# Substitutions in a minibinder directed at an Ogr/Delta-type zinc finger protein

A tyrosine on a loop near the target's C-terminus was the most distinctive residue of the site, with side chains from three helices of the starting binder gathered around it. The target was a bacterial zinc finger Ogr/Delta-type domain-containing protein, and the binder was a 64-residue miniprotein.

Target sequence: MLEEQTICSDDVTICPHCNQRMKKWRVPDFSTWSADYFYVCFNDSCPYFVKGWEHMEKTMQQHTSYRHHYDPSRGVCGPLPVYSKTALRGDIIEE

Starting binder sequence: GPITVEDILEILRNKGPYEAIYRLMKALQSGQNSEEMIELMDRLAVIYPEEFPEVMEEIARENQ

Folding the sequences together gives this model.
């Protein structure tokens, strides 16, 4: 589930689940990702994020969810795990 | 006794990210879910994108 790729939207900067524009997000330099940044859906009302809490509890017995992201270095979309509503927000790149 | 952030970081250094994420995820499931522990889990999950899903799958198998 968290390892699964999700289909990207036609406009890769728009979340396919809620149709809201995603935010650029700085990838940690010391991670194993090759990208400098992702686009990440930070809409707390996004149905992917909202339903993810129940899905993860039922399937993995974890109190966690995920947000949709697009990795421009690989051209791949998928989930980023989050354990709170505030997770990841500290690295949002505001433009 | 309860595991601490410092214990997890020591495991990360000495045994690697898989074991550190495993111990942290088990602690969170057992209710050791302080804000500091949750924030550490959010960090490790992003930093180690290959190990995190493997650990989650293993713990899910153990709980079946």
């Amino acid at each position: 589930m968290l390892e699964e790729q999700t289909i990207c939207s036609d406009d890769v900067t728009i979340c396919p689940h809620c149709n809201q524009r995603m935010k650029k997000w700085r990838v940690p330099d010391f991670s194993t990702w090759s990208a400098d940044y992702f686009y990440v859906c930070f809409n707390d009302s996004c149905p992917y994020f909202v339903k993810g809490w129940e899905h993860m509890e039922k399937t993995m017995q974890q109190h966690t969810s995920y947000r949709h992201h697009y990795d421009p270095s690989r051209g791949v979309c998928g989930p980023l795990p989050v354990y709170s509503k505030t997770a990841l927000r500290g690295d949002i790149i505001e433009e | 006794g309860p595991i601490t952030v410092e214990d997890i970081l020591e495991i990360l250094r000495n045994k690697g990210p898989y074991e550190a994420i495993y111990r942290l995820m088990k602690a969170l499931q057992s209710g050791q879910n302080s804000e500091e522990m949750i924030e550490l889990m959010d960090r490790l999950a992003v930093i180690y994108p290959e190990e995190f899903p493997e650990v989650m799958e293993e713990i899910a198998r153990e709980n079946q």

All structures and binding outcomes were predicted by computer, and none was measured. Each step was made on the baseline, the best design up to that point, and compared with it.

## Step 1: p.Phe52His

Phe52, in binder helix 4, lay against target Leu2, Pro81 and the loop tyrosine, Tyr83. With histidine in its place, the design scored far below the baseline, and no reliable complex was predicted. The smaller, more polar imidazole was probably a poor match for this largely nonpolar patch.

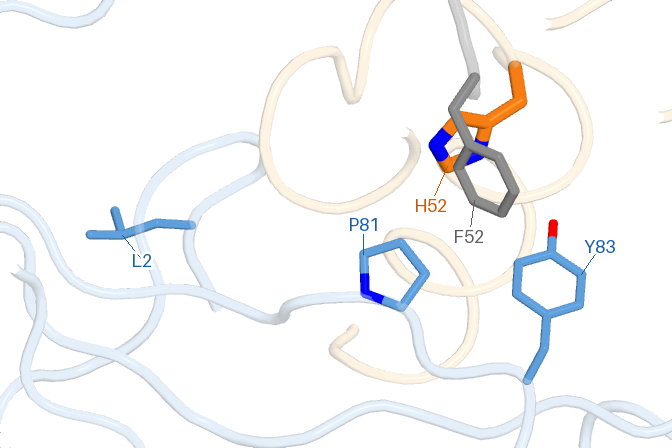
The p.Phe52His substitution beside target Leu2, Pro81 and Tyr83, with the old side chain in gray, the new one in orange and target residues in blue. Only one of the repeated predictions is pictured each time, with dashes for its possible hydrogen bonds; only those that persist from model to model count as bonds in the text.

## Step 2: p.Met25Ala and p.Glu57Leu

Binder Met25, in helix 2, rested on target Gln62, while Glu57, in helix 4, only grazed target Met1. The pair of substitutions scored far below the baseline and left the binder's placement uncertain. Alanine may have removed useful packing, but neither change was tested alone.

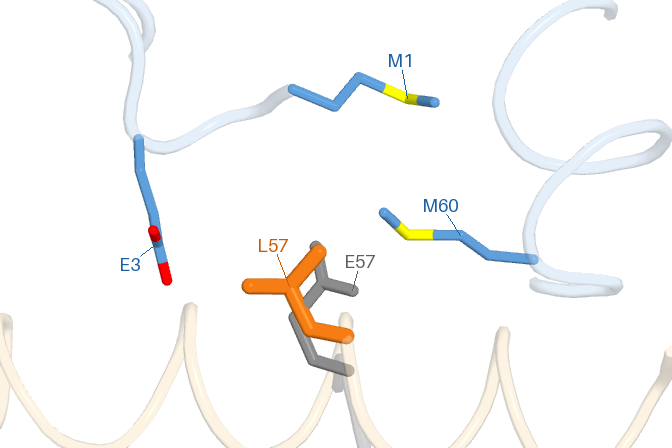
The p.Glu57Leu substitution with target Met1, Glu3 and Met60.

## Step 3: p.Met56Phe

The binder's Met56, in helix 4, sat among target Leu2, Met56, Met60 and Gln62. Phenylalanine here scored above the baseline and was carried forward. The ring met the same partners, which suggested that a broader, more rigid side chain filled this methionine-rich surface better.

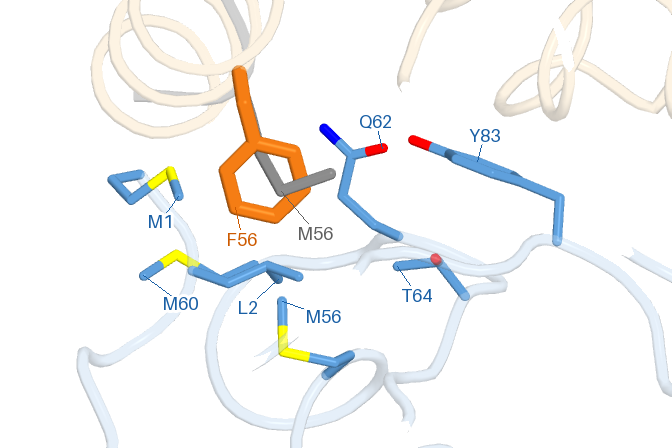
The p.Met56Phe substitution among target residues including Leu2, Met56, Met60 and Gln62.

## Step 4: p.Leu28Val and p.Ile38Val

Binder Leu28 and Ile38 pressed on target Tyr83 from helices 2 and 3. Shortening both to valine produced a design that scored far below the baseline, with no dependable binding mode. The valines may have fallen short of the tyrosine, although their separate effects were unknown.

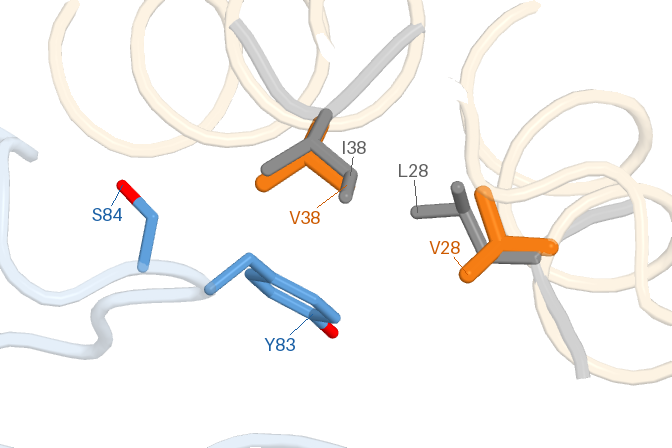
The p.Leu28Val and p.Ile38Val substitutions overlaid on the baseline pose, near target Tyr83 and Ser84.

## Step 5: p.Val46Ala and p.Ile59Val

In binder helix 3, Val46 contacted target Trp25 and Pro28, and its backbone hydrogen-bonded to target Trp33. Binder Ile59, in helix 4, merely brushed target Gln62. The variant scored far below the baseline and could not be placed with confidence. Lost hydrophobic packing at position 46 seemed the likelier cause, but a contribution from position 59 could not be excluded.

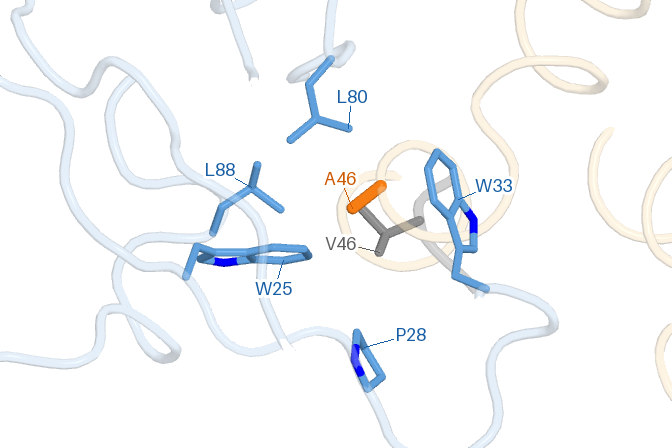
The p.Val46Ala substitution with target Trp25, Pro28, Trp33, Leu80 and Leu88.

## Step 6: p.Met41Leu and p.Phe56Leu

Leucine replaced both binder Met41, which reached target Tyr83 from helix 3, and binder Phe56, which covered target Leu2, Met56, Met60 and Gln62. The result scored far below the baseline, and no convincing interface emerged. Since both positions stayed hydrophobic, shape or reach probably mattered at one or both.

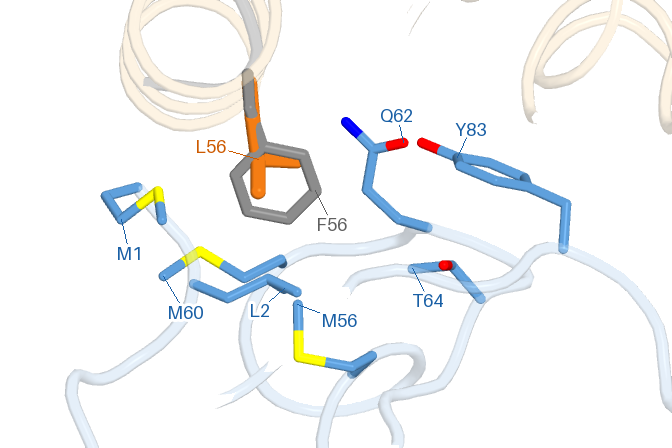
The p.Phe56Leu substitution overlaid on the baseline pose, with target residues including Leu2, Met56, Met60 and Gln62.

## Step 7: p.Asn63Leu

Near the binder's C-terminus, Asn63 leaned on target Gln61. The leucine variant scored about level with the baseline and was not retained. Leu63 touched target Met60 as well as Gln61, and binder Gln29 gained packing against Gln61, but the backbone of binder Val46 lost its hydrogen bond to target Trp33. These changes may have offset one another.

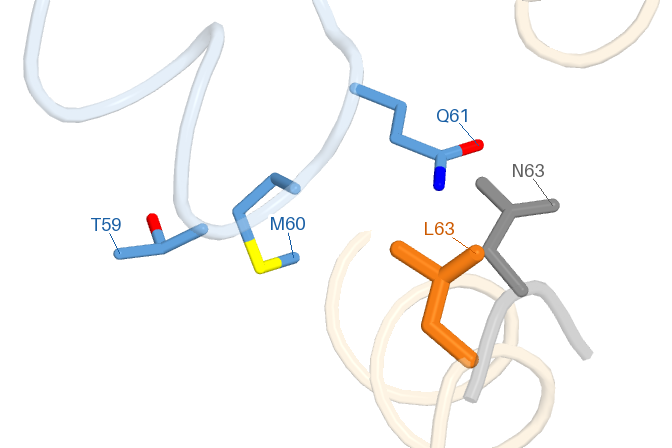
The p.Asn63Leu substitution beside target Thr59, Met60 and Gln61.

## Step 8: p.Glu57Arg

Binder Glu57, in marginal contact with target Met1, was exchanged for the oppositely charged arginine. The design scored much the same as the baseline, so glutamate stayed. Arg57 formed a salt bridge with target Glu3, but such pairs often contribute little at the rim of an interface, where water competes for both charges.

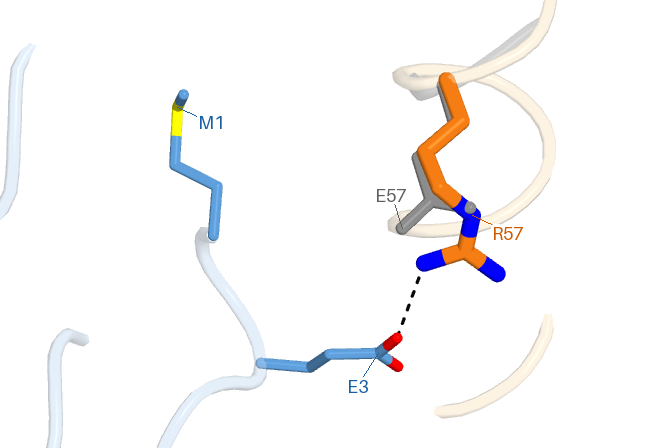
The p.Glu57Arg substitution near target Met1 and Glu3.

## Step 9: p.Asp42Trp and p.Ile47Val

Both substitutions lay in binder helix 3. Asp42 hydrogen-bonded to target Ser84 and the backbone of Tyr83, and lay against Tyr83 and Ala87. Ile47 contacted target Phe30 and shared a main-chain hydrogen bond with target Thr32. Together the changes scored far below the baseline, yielding no trustworthy complex. Tryptophan plausibly crowded the target loop while forfeiting the aspartate's hydrogen bonds, though the valine could also have been responsible.

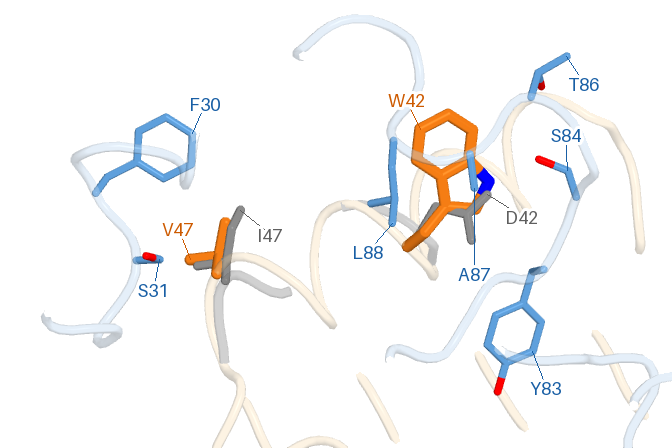
The p.Asp42Trp and p.Ile47Val substitutions overlaid on the baseline pose, with target residues including Phe30, Tyr83, Ser84 and Ala87.

## Step 10: p.Ala60Leu

Ala60, in binder helix 4, sat against target Met60. When it was enlarged to leucine, the design scored far below the baseline and had no well-defined position on the target. The helix probably approached too closely here to accommodate the extra bulk.

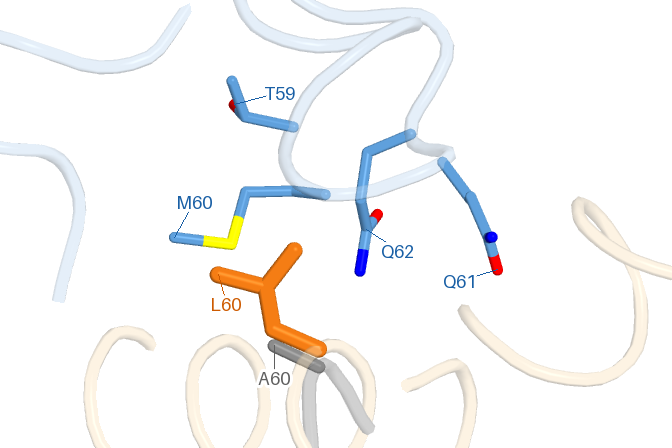
The p.Ala60Leu substitution overlaid on the baseline pose, beside target Thr59, Met60, Gln61 and Gln62.

## Step 11: p.Leu28Met and p.Phe56Met

Methionine replaced binder Leu28, a neighbor of target Tyr83, and returned at binder position 56, where phenylalanine met target Leu2, Met56, Met60 and Gln62. This combination scored far below the baseline, without a reliable pose. Reversing step 3 probably cost something, but the starting design had formed an interface with methionine at 56, so the reversal alone was an incomplete explanation.

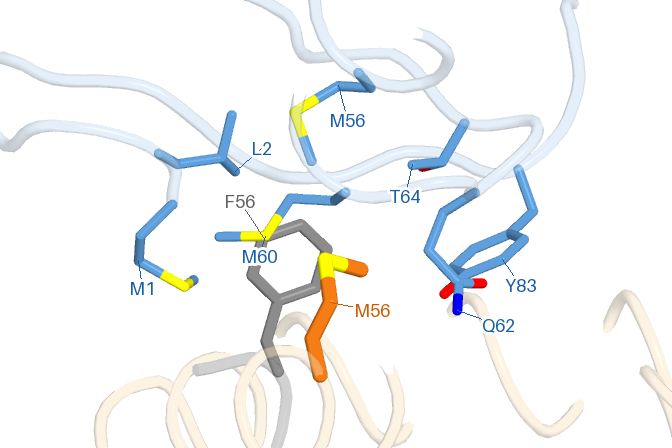
The p.Phe56Met substitution among target residues including Leu2, Met56, Met60 and Gln62.

## Step 12: p.Asp42Thr

Binder Asp42, hydrogen-bonded to target Ser84 and the Tyr83 backbone, was next changed on its own. Threonine scored far below the baseline, and the arrangement of the chains became uncertain. A short, branched side chain with a single hydroxyl probably could not reproduce the carboxylate's bonds to the loop.

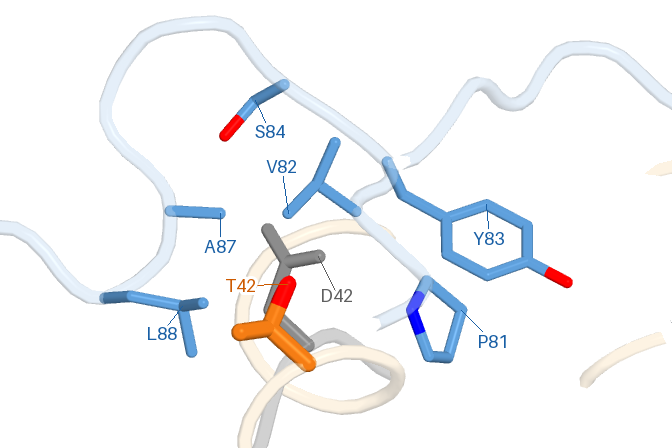
The p.Asp42Thr substitution overlaid on the baseline pose, with target residues including Tyr83, Ser84 and Ala87.

## Step 13: p.Ile47Val

This substitution trimmed one carbon from binder Ile47, which adjoined target Phe30 and Thr32. The variant scored far below the baseline and gave no credible complex. That carbon may have been needed to reach Phe30. Because valine alone sufficed for a large drop, the outcome of step 9 could not be assigned to tryptophan.

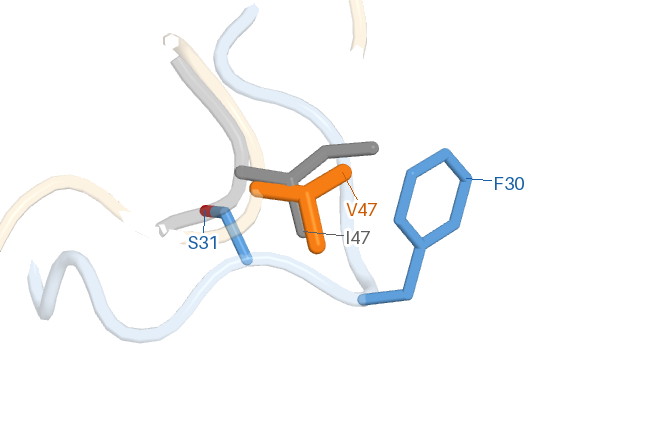
The p.Ile47Val substitution overlaid on the baseline pose, near target Phe30 and Ser31.

## Step 14: p.Ile21Leu and p.Glu57Leu

Ile21, in binder helix 2, had no consistent contact with the target, and binder Glu57 only skimmed target Met1. With leucine at both positions, the design scored far above the baseline, and both substitutions were carried forward.

Leu21 still lacked a regular target partner, and Leu57 lightly touched target Met1 and Glu3. Elsewhere, binder Val46 gained contact with target Leu88, while binder Gln29 lost its hydrogen bond to the backbone of target Gln61. These contacts did not explain so large a gain. Leu21 may have adjusted the packing of the helices, or removing a negative charge near Glu3 may have helped. However, arginine had removed that charge without benefit, and Leu57 had been part of the unfavorable pair in step 2, so neither leucine could be credited alone.

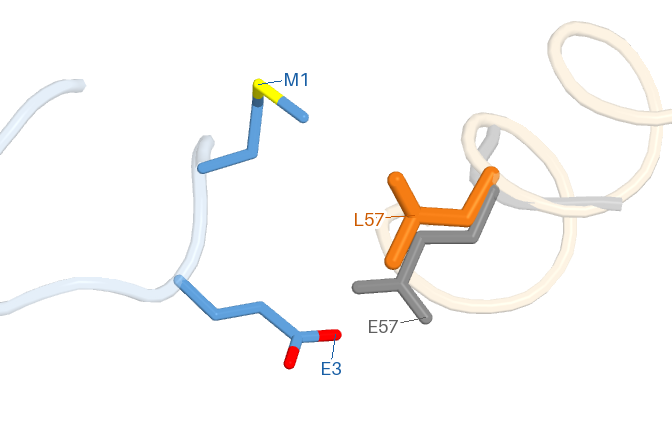
The p.Glu57Leu substitution beside target Met1 and Glu3.

## Step 15: p.Leu28Met and p.Gln29His

In binder helix 2, Leu28 rested on target Tyr83, and Gln29 now made only glancing contact with target Gln61. The double substitution scored on a par with the baseline and was not adopted. Met28 kept the tyrosine contact, while His29 lay against Gln61 and hydrogen-bonded to its backbone. Methionine thus appeared tolerable at 28 in this setting, hinting that the drop in step 11 depended on losing Phe56 or on the surrounding sequence.

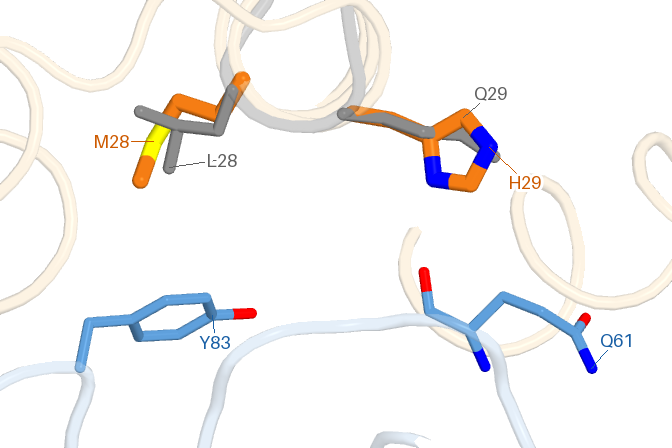
The p.Leu28Met and p.Gln29His substitutions with target Gln61 and Tyr83.

## Step 16: p.Phe52His

The substitution from step 1 was repeated on the current baseline, where binder Phe52 still met target Leu2, Pro81 and Tyr83. It again scored far below the baseline. This time a complex was predicted, in which His52 kept the Pro81 contact and hydrogen-bonded to Tyr83 but no longer reached Leu2. Binder Val46 also gained contact with target Pro28. The new hydrogen bond apparently could not compensate for the lost nonpolar packing.

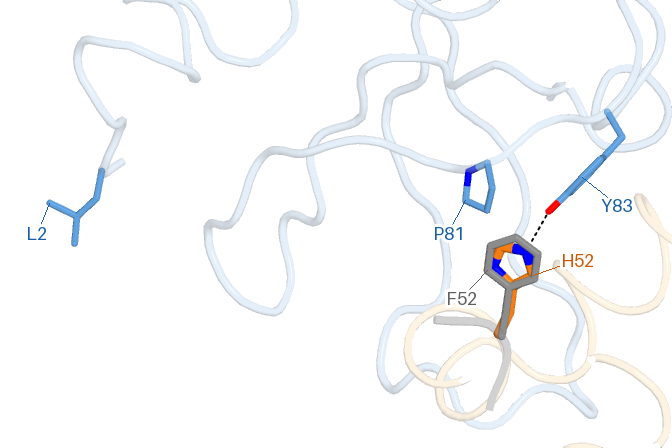
The p.Phe52His substitution with target Leu2, Pro81 and Tyr83.

## The design carrying p.Ile21Leu, p.Met56Phe and p.Glu57Leu

The best design overall arose in step 14. It scored far above the starting binder, and its interface was predicted with confidence.

Final binder sequence: GPITVEDILEILRNKGPYEALYRLMKALQSGQNSEEMIELMDRLAVIYPEEFPEVFLEIARENQ

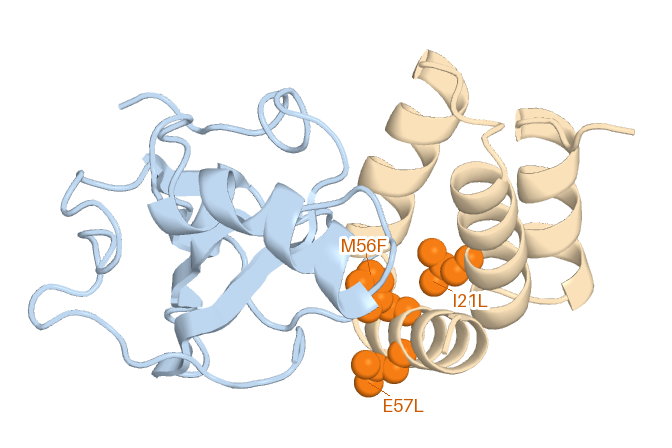
The final complex, with the target in pale blue, the binder in pale orange and the side chains from p.Ile21Leu, p.Met56Phe and p.Glu57Leu as orange spheres.

The predictions favored a binder that surrounded target Tyr83 with sizeable hydrophobic side chains, here Leu28, Ile38, Met41 and Phe52, while Asp42 hydrogen-bonded to the same loop. On the adjoining surface of target Leu2, Met56 and Met60, they favored phenylalanine at binder position 56 and a small alanine at 60. Binder Val46, Ile47 and Pro49 covered the target's aromatic Trp25, Phe30 and Trp33, respectively. Binder Arg43 added a salt bridge to target Asp91, although neither Arg43 nor Pro49 was varied. Leucines at binder positions 21 and 57 were favored as a pair, despite little direct contact.

For predicted binding, the clearest changes to avoid were histidine at 52, threonine at 42, valine at 47 and leucine at 60. Shortening the side chains at 25, 28, 38 or 46 was also suspect, though tested only in pairs. Extra contacts at the rim, from positions 29, 57 and 63, brought no evident gain. Above all, the predictions favored closely fitted nonpolar side chains, with an aspartate holding the tyrosine loop.